# Shaping a minibinder against Devosia heme oxygenase

The target is the biliverdin-producing heme oxygenase from Devosia.

Target sequence: MSTNSLRAALREHTAEIHARLDAAIGPFHDVESYRSFVLNNYLFRSLVEPECDAVAAWPVLPLVAAMQADMDDLKIASAPQPLAPITLPDWSTKLGALYVLEGSGVGARLLFRRAQTLGLSAEFGARHLAIQVEDMHRWPAFLAILEAADTEPAFDRSAALASAQVLFERALEIYRS

Starting minibinder: MSFEEELDEIIDAFINGNLTPEEFRERLRALFEENREELGFSEDEIEEYFDFFDYFLFAIRFR

Every structure and binding verdict here is a prediction from a modeled interface, not a measurement.

## The edges of the interface

The first step, I15K/E48L, is predicted to bind far worse than the parent (the best design so far, here the starting one). Binder Ile15 rests against target Leu110, Arg113 and Arg114, while binder Glu48 forms a salt bridge with target Arg7. The variant has no reliable pose to inspect, but placing a positive charge beside arginines and removing a salt bridge could both hurt.

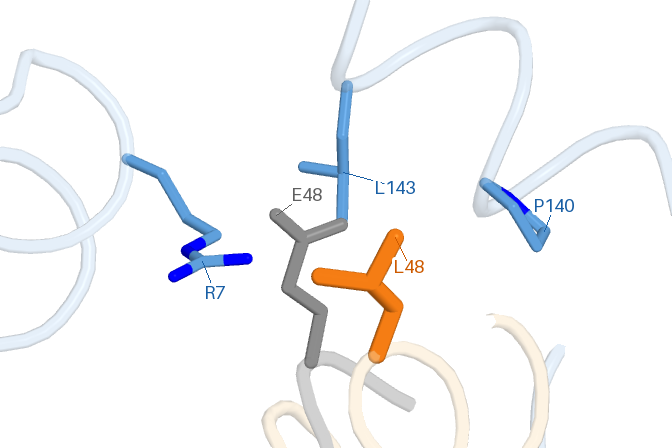
E48L near target Arg7, Pro140 and Leu143, with the old side chain gray, the new one orange and target residues blue. Only one of the repeated predictions is pictured each time, with dashes for its possible hydrogen bonds; the text counts only contacts that most of the models share.

L39Y/E45L/F53V gives a predicted loss of affinity. Binder Tyr39 lies against target Met136 and His137 without the backbone hydrogen bond Leu39 made to His137, and binder Leu45 adds target Trp139 to its Pro140 contact. The smaller binder Val53 leaves target Val106 and only grazes Leu110. The pose shifts, and binder Phe14 and Ile15 lose that leucine too, which may outweigh the new packing.

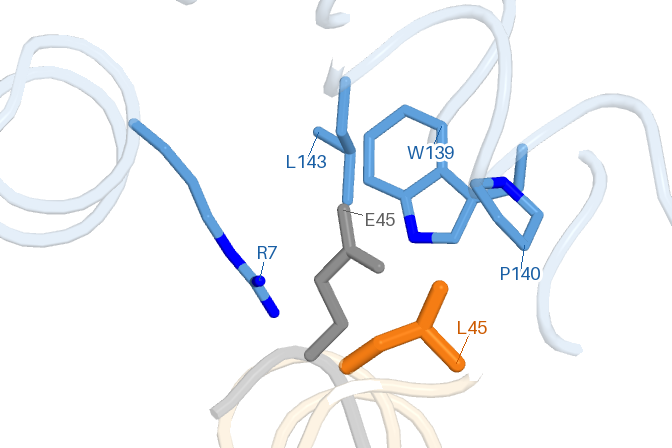
E45L with target Arg7, Trp139, Pro140 and Leu143, the old binder laid onto the new pose.

After F3L/R63E, the modeled interface is plausibly less stable. At the binder's tail, Glu63 gains a salt bridge to target Arg114 and packs against Pro27. However, binder Leu3 hardly reaches target Met136, which Phe3 covered, and binder Ile60 loses target Asp22. A salt bridge on a flexible terminus may be poor payment for lost packing.

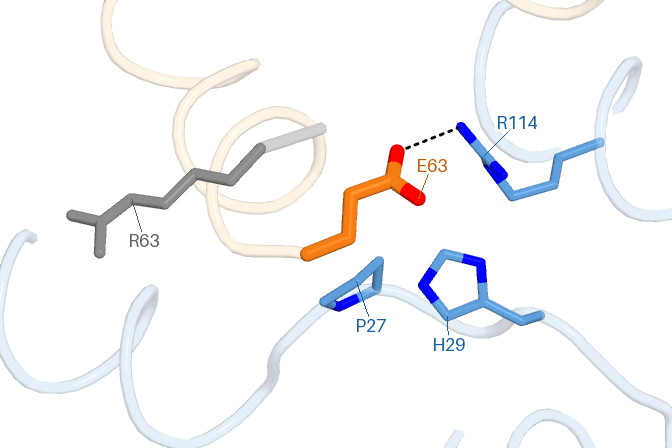
R63E with target Pro27, His29 and Arg114, the old binder laid onto the new pose.

E48D/R61I comes out about equivalent to the parent in predicted binding. Binder Asp48 is shorter than glutamate but keeps the salt bridge to target Arg7, adding a backbone hydrogen bond with Trp139 and contact with Leu143. Binder Arg61 only brushed the target, and Ile61 has no lasting contact. Either acid seems to serve at position 48, and the parent stays.

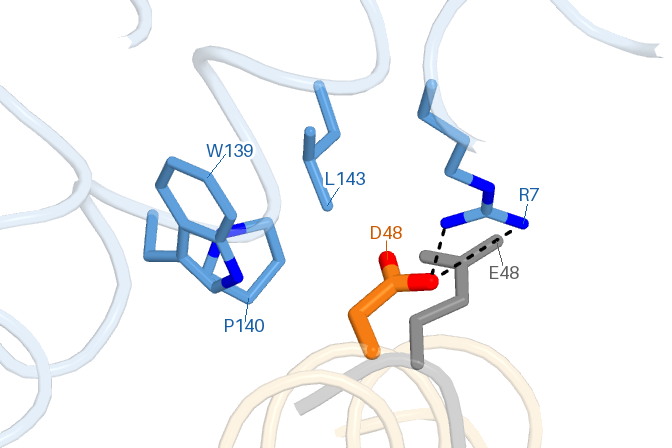
E48D with target Arg7, Trp139, Pro140 and Leu143.

## Helix 1 and the target's Arg109 face

Compared with the parent, E4F/L7Y/F52L is predicted to bind better. Binder Phe4 keeps the contact Glu4 had with target Arg109 and also reaches Met136, while binder Tyr7 takes over from Leu7 against Arg109. Aromatic rings can suit arginine, lying along its aliphatic stem or flat charged tip. On helix 3, binder Leu52 gives up target Tyr99, keeps Trp139 and gains Gly103 and Val106. No swap can be credited alone, and all three carry forward in the new parent.

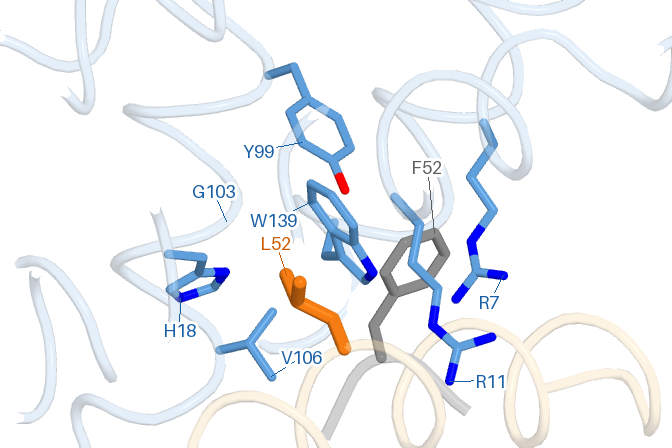
F52L with target Arg7, Arg11, His18, Tyr99, Gly103, Val106 and Trp139.

F4Y/D8T/E47G brings a large predicted drop in affinity, and no dependable pose. In the parent, binder Phe4 sits against target Arg109 and Met136, and binder Asp8 pairs with Arg109 and touches Arg113. Threonine cannot supply that charge. Binder Glu47 has no steady target contact, but glycine there could weaken helix 3, so there are several possible causes.

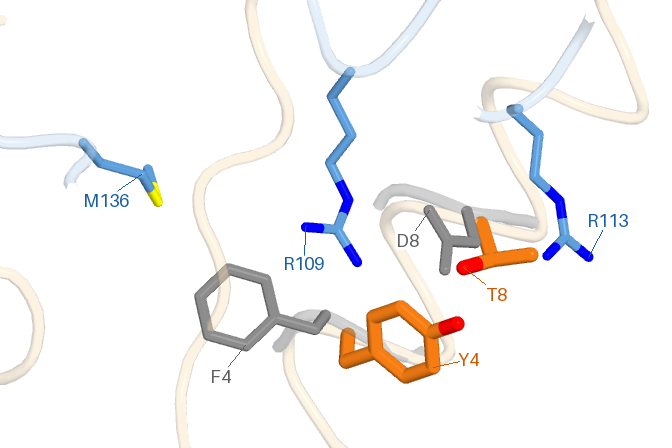
F4Y and D8T with target Arg109, Arg113 and Met136, the variant laid onto the earlier pose.

With F4L/Y7R/F56W, the interface is predicted to be far less stable. The swaps remove both binder rings from target Arg109 and put a like charge beside it. They also enlarge binder Phe56, which packs on target Gly107, Leu110 and Leu111. Repulsion and crowding are reasonable suspects, though the model offers no convincing pose in which to check them.

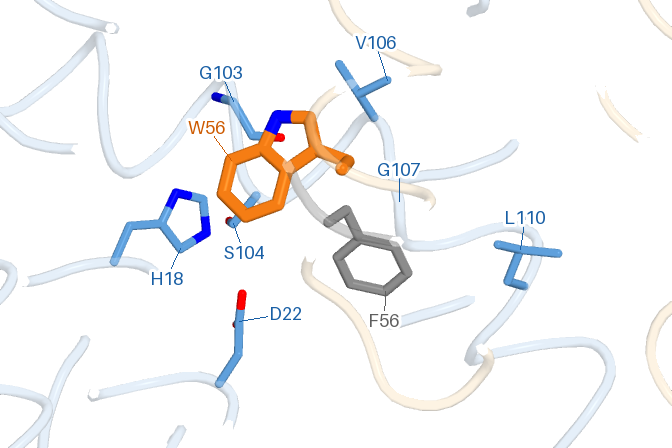
F56W with target His18, Asp22, Gly103, Ser104, Val106, Gly107 and Leu110.

I11L/R61V is roughly level with the parent in predicted strength. Binder Leu11 meets the same target residues as isoleucine (Arg109, Leu110 and Arg113), and binder position 61 has no steady contact before or after. The pose moves, and binder Phe56 loses target Gly107 and Leu111, without a clear net cost. A similarly sized aliphatic side chain seems acceptable at 11, but neither swap is kept.

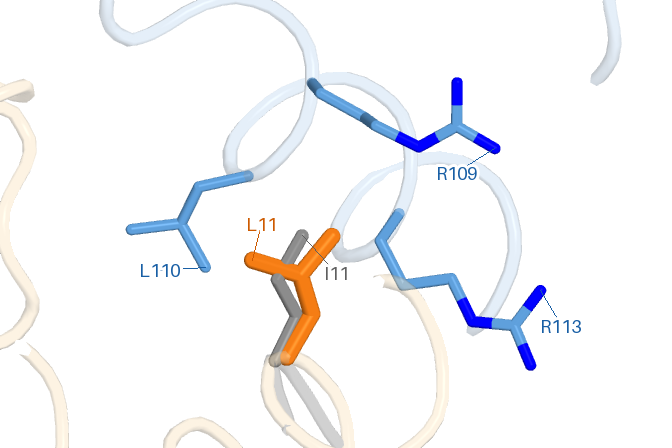
I11L with target Arg109, Leu110 and Arg113.

Against the parent, D8M/I11W is expected to bind far worse, and its pose is too uncertain to read. Methionine removes the salt bridge from binder Asp8 to target Arg109. Tryptophan may also be too bulky for the space binder Ile11 fills among target Arg109, Leu110 and Arg113.

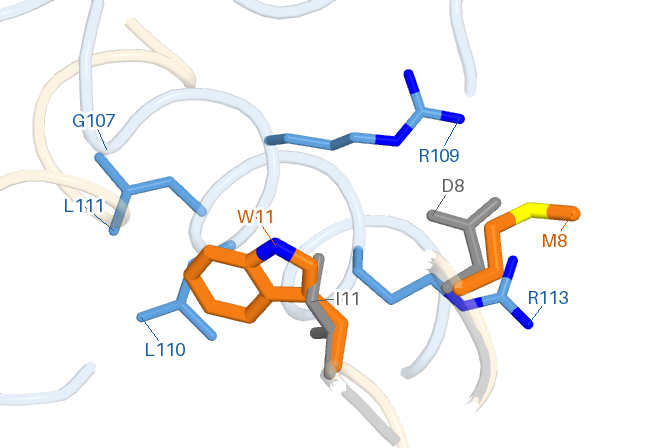
D8M and I11W with target Gly107, Arg109, Leu110, Leu111 and Arg113, the variant laid onto the earlier pose.

Y7D/D8W/Y49F gives a large predicted affinity loss. Ring and acid effectively trade places: binder Asp7 now forms the salt bridge to target Arg109, and binder Trp8 packs on Arg109 and Arg113. Binder Phe49 keeps tyrosine's contact with target Val106, but binder Phe4 loses Arg109 and binder Phe56 loses target Leu111. The placement of rings and acids apparently matters, although the missing hydroxyl at 49 may contribute.

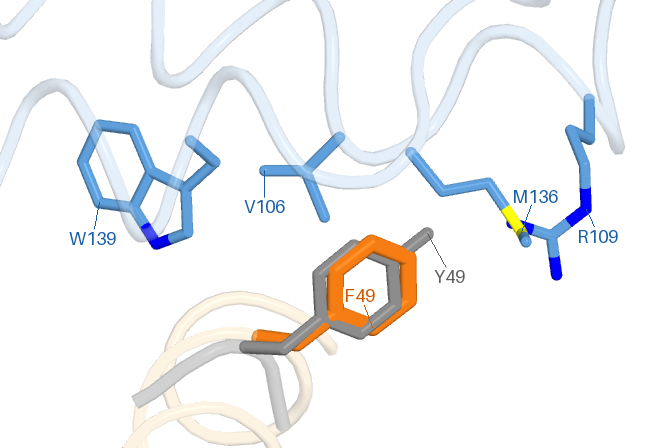
Y49F with target Val106, Arg109, Met136 and Trp139.

## Around the target's Leu110 and Leu111

D12E/F14I/F56S leaves the modeled interface plausibly less stable. Binder Glu12 preserves the salt bridge to target Arg113, but binder Ile14 scarcely reaches target Leu110, where phenylalanine packed. Binder Ser56 abandons target Gly107, Leu110 and Leu111 and merely skims His18 and Asp22. Stripping two rings from this greasy patch is the likelier cause.

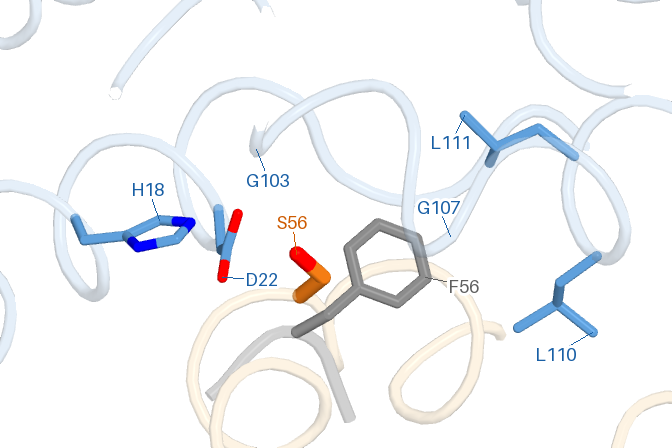
F56S with target His18, Asp22, Gly103, Gly107, Leu110 and Leu111.

F53L/A59L is predicted to be stronger than the parent. Binder Leu53 trades the old ring's contacts with target Val106 and Gly107 for Leu110. Where binder Ala59 touched target Asp22, leucine reaches Ile25, Gly26 and Leu111, a good match for a nonpolar side chain. Binder Phe14 and Ile15 lose target Leu110, but binder Tyr7 gains it, binder Phe56 picks up target Val106, and binder Tyr55 meets target Asp22. The benefit probably comes from this wider repacking, and both swaps join the parent.

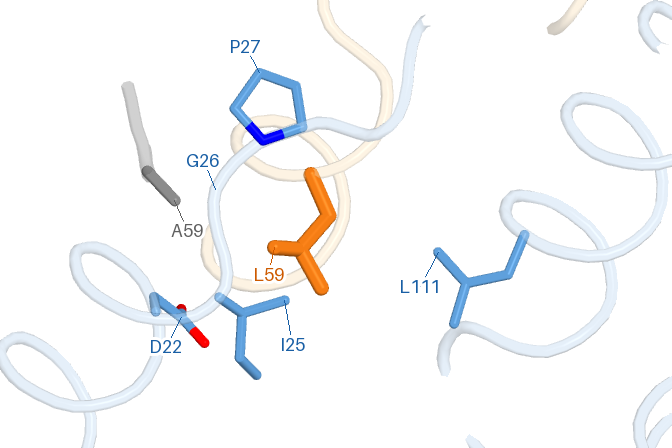
A59L with target Asp22, Ile25, Gly26, Pro27 and Leu111, the old binder laid onto the new pose.

## The aromatic pair on helix 3

Relative to this parent, Y55F/F56Y/R63Q is predicted to bind far worse. Binder Phe55 keeps target His18 but exchanges Asp22 for Ala15. Binder Tyr56 hydrogen-bonds to the backbone of target Gly103 and Ser104, yet loses the packing on Val106, Gly107 and Leu111. Binder Gln63 drops a faint contact with target His29. Binder Tyr49 also loses its hydrogen bond to the backbone of target Met136, so the disturbance seems to spread along the helix.

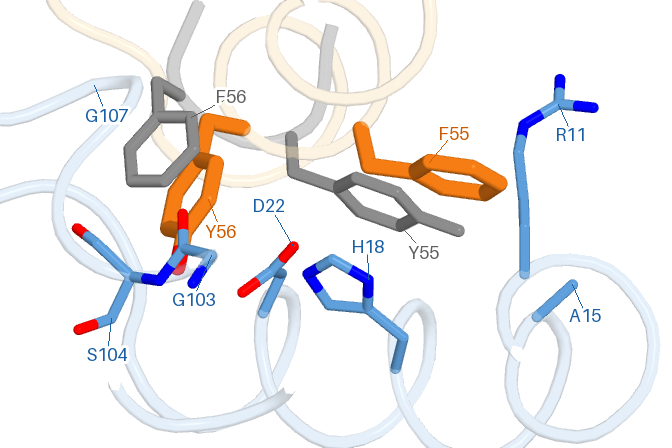
F56Y and Y55F with target Arg11, Ala15, His18, Asp22, Gly103, Ser104 and Gly107.

L52M/Y55F lowers predicted affinity. Binder Met52 keeps target Gly103, Val106 and Trp139, and trades Arg11 for Tyr99. Binder Phe55 again leaves target Asp22, this time lying against Arg11, Ala15 and His18. Binder Tyr7 loses target Leu110, and the Tyr49 hydrogen bond disappears again, hinting that the binder seats differently without the hydroxyl at 55.

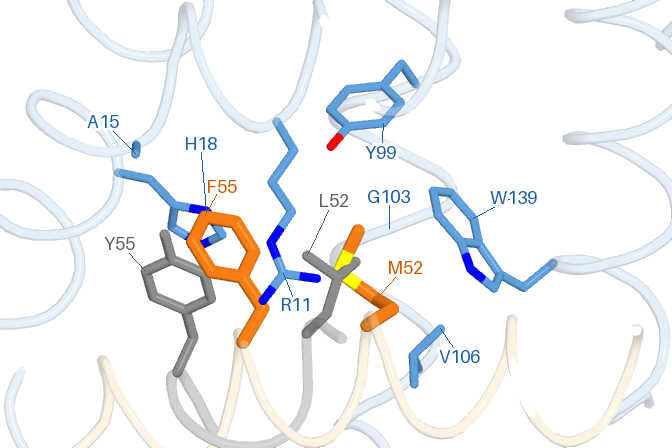
L52M and Y55F with target Arg11, Ala15, His18, Tyr99, Gly103, Val106 and Trp139.

After Y55F/R63Q, the modeled interface is much less stable. Neither new binder residue holds a steady target contact, whereas Tyr55 packed on target His18 and Asp22. Binder Tyr7 and Phe24 lose target Leu110, and the Tyr49 hydrogen bond is gone. A large loss therefore does not require F56Y. Since binder Arg63 hardly touched the target, Y55F is the stronger suspect, though it is not isolated.

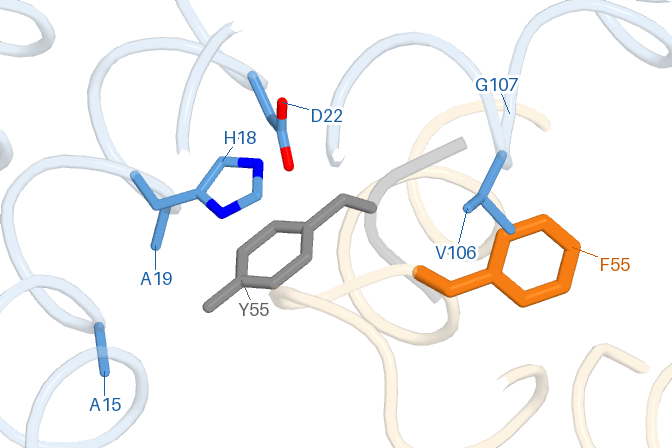
Y55F with target Ala15, His18, Ala19, Asp22, Val106 and Gly107.

F56Y/R61E is weaker than the parent in the prediction. Binder Tyr56 hydrogen-bonds to the backbone of target Ser104 and keeps Gly107 and Leu111, but loses Val106. In this parent, binder Arg61 packs on target Pro27 and makes a backbone hydrogen bond with Arg114, while Glu61 only skims His29 and Arg114. Binder Asp51 also loses its salt bridge to target Arg7. Either swap could be responsible.

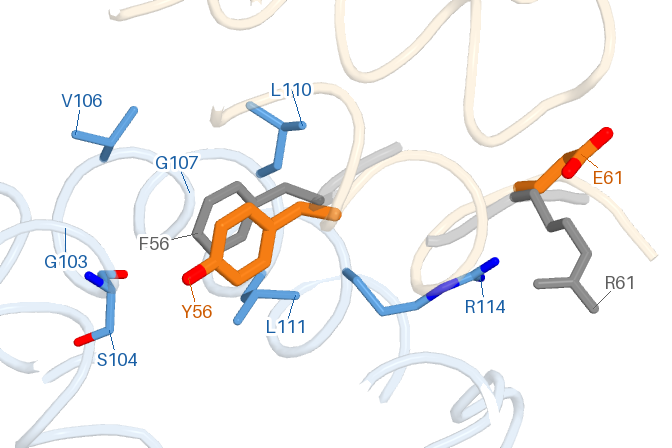
F56Y and R61E with target Gly103, Ser104, Val106, Gly107, Leu110, Leu111 and Arg114.

E48D/Y55F/F56Y is predicted to bind far worse than the parent. Binder Asp48 forms a salt bridge with target Arg7 but loses the backbone hydrogen bond with Trp139. Binder Phe55 packs on target His18, Leu21, Asp22 and Ile25, and binder Tyr56 again bonds to the Ser104 backbone while losing Val106. These local contacts hardly explain so large a drop. Farther away, binder Tyr7 loses target Leu110 and binder Tyr49 loses its bond to target Met136, as in every Y55F variant.

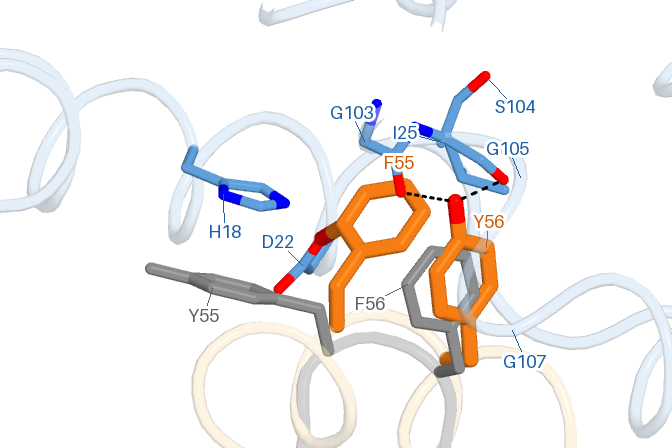
F56Y and Y55F with target His18, Asp22, Ile25, Gly103, Ser104, Gly105 and Gly107.

## What the target wants from a binder

The best design overall is E4F/L7Y/F52L/F53L/A59L, with a confidently modeled interface and far better predicted binding than the start.

Final sequence: MSFFEEYDEIIDAFINGNLTPEEFRERLRALFEENREELGFSEDEIEEYFDLLDYFLFLIRFR

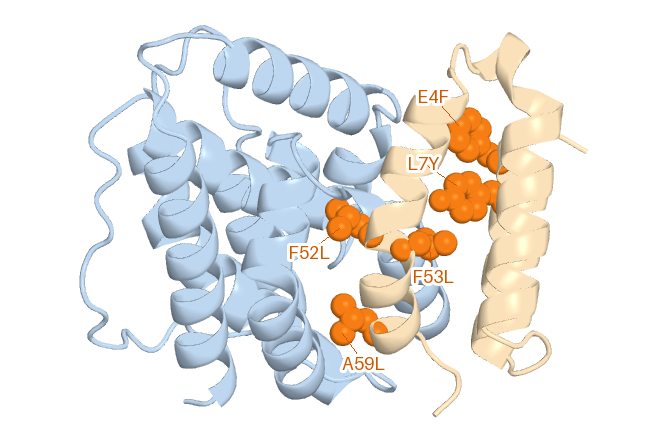
The whole final complex, with the target pale blue, the binder pale orange and side chains that differ from the start as orange spheres.

On binder helix 1, the predictions favor rings at 3, 4 and 7 over the target's Met136 and Arg109. They also favor a medium aliphatic side chain at 11, Ile15 against the arginine stems, and acids at 8 and 12 facing target Arg109 and Arg113.

On binder helix 3, they favor acids at 48 and 51 near target Arg7 and Arg11, and Tyr49 bonded to the backbone of target Met136. Leucines at 52, 53 and 59, together with Phe56 and Ile60, cover the target's largely nonpolar stretch from Gly103 to Leu111 and extend to Trp139 and Ile25. Binder Tyr55 is preferred beside target His18 and Asp22.

Because the swaps come in groups, the warnings are inferences. The predictions argue against positive charges at binder positions 7 and 15, removing the acid at 8 or 48, tryptophan at 11, and replacing Tyr55 with phenylalanine or Phe56 with serine, tyrosine or tryptophan. They favor preserving the nonpolar packing over trading it for an extra salt bridge or hydrogen bond.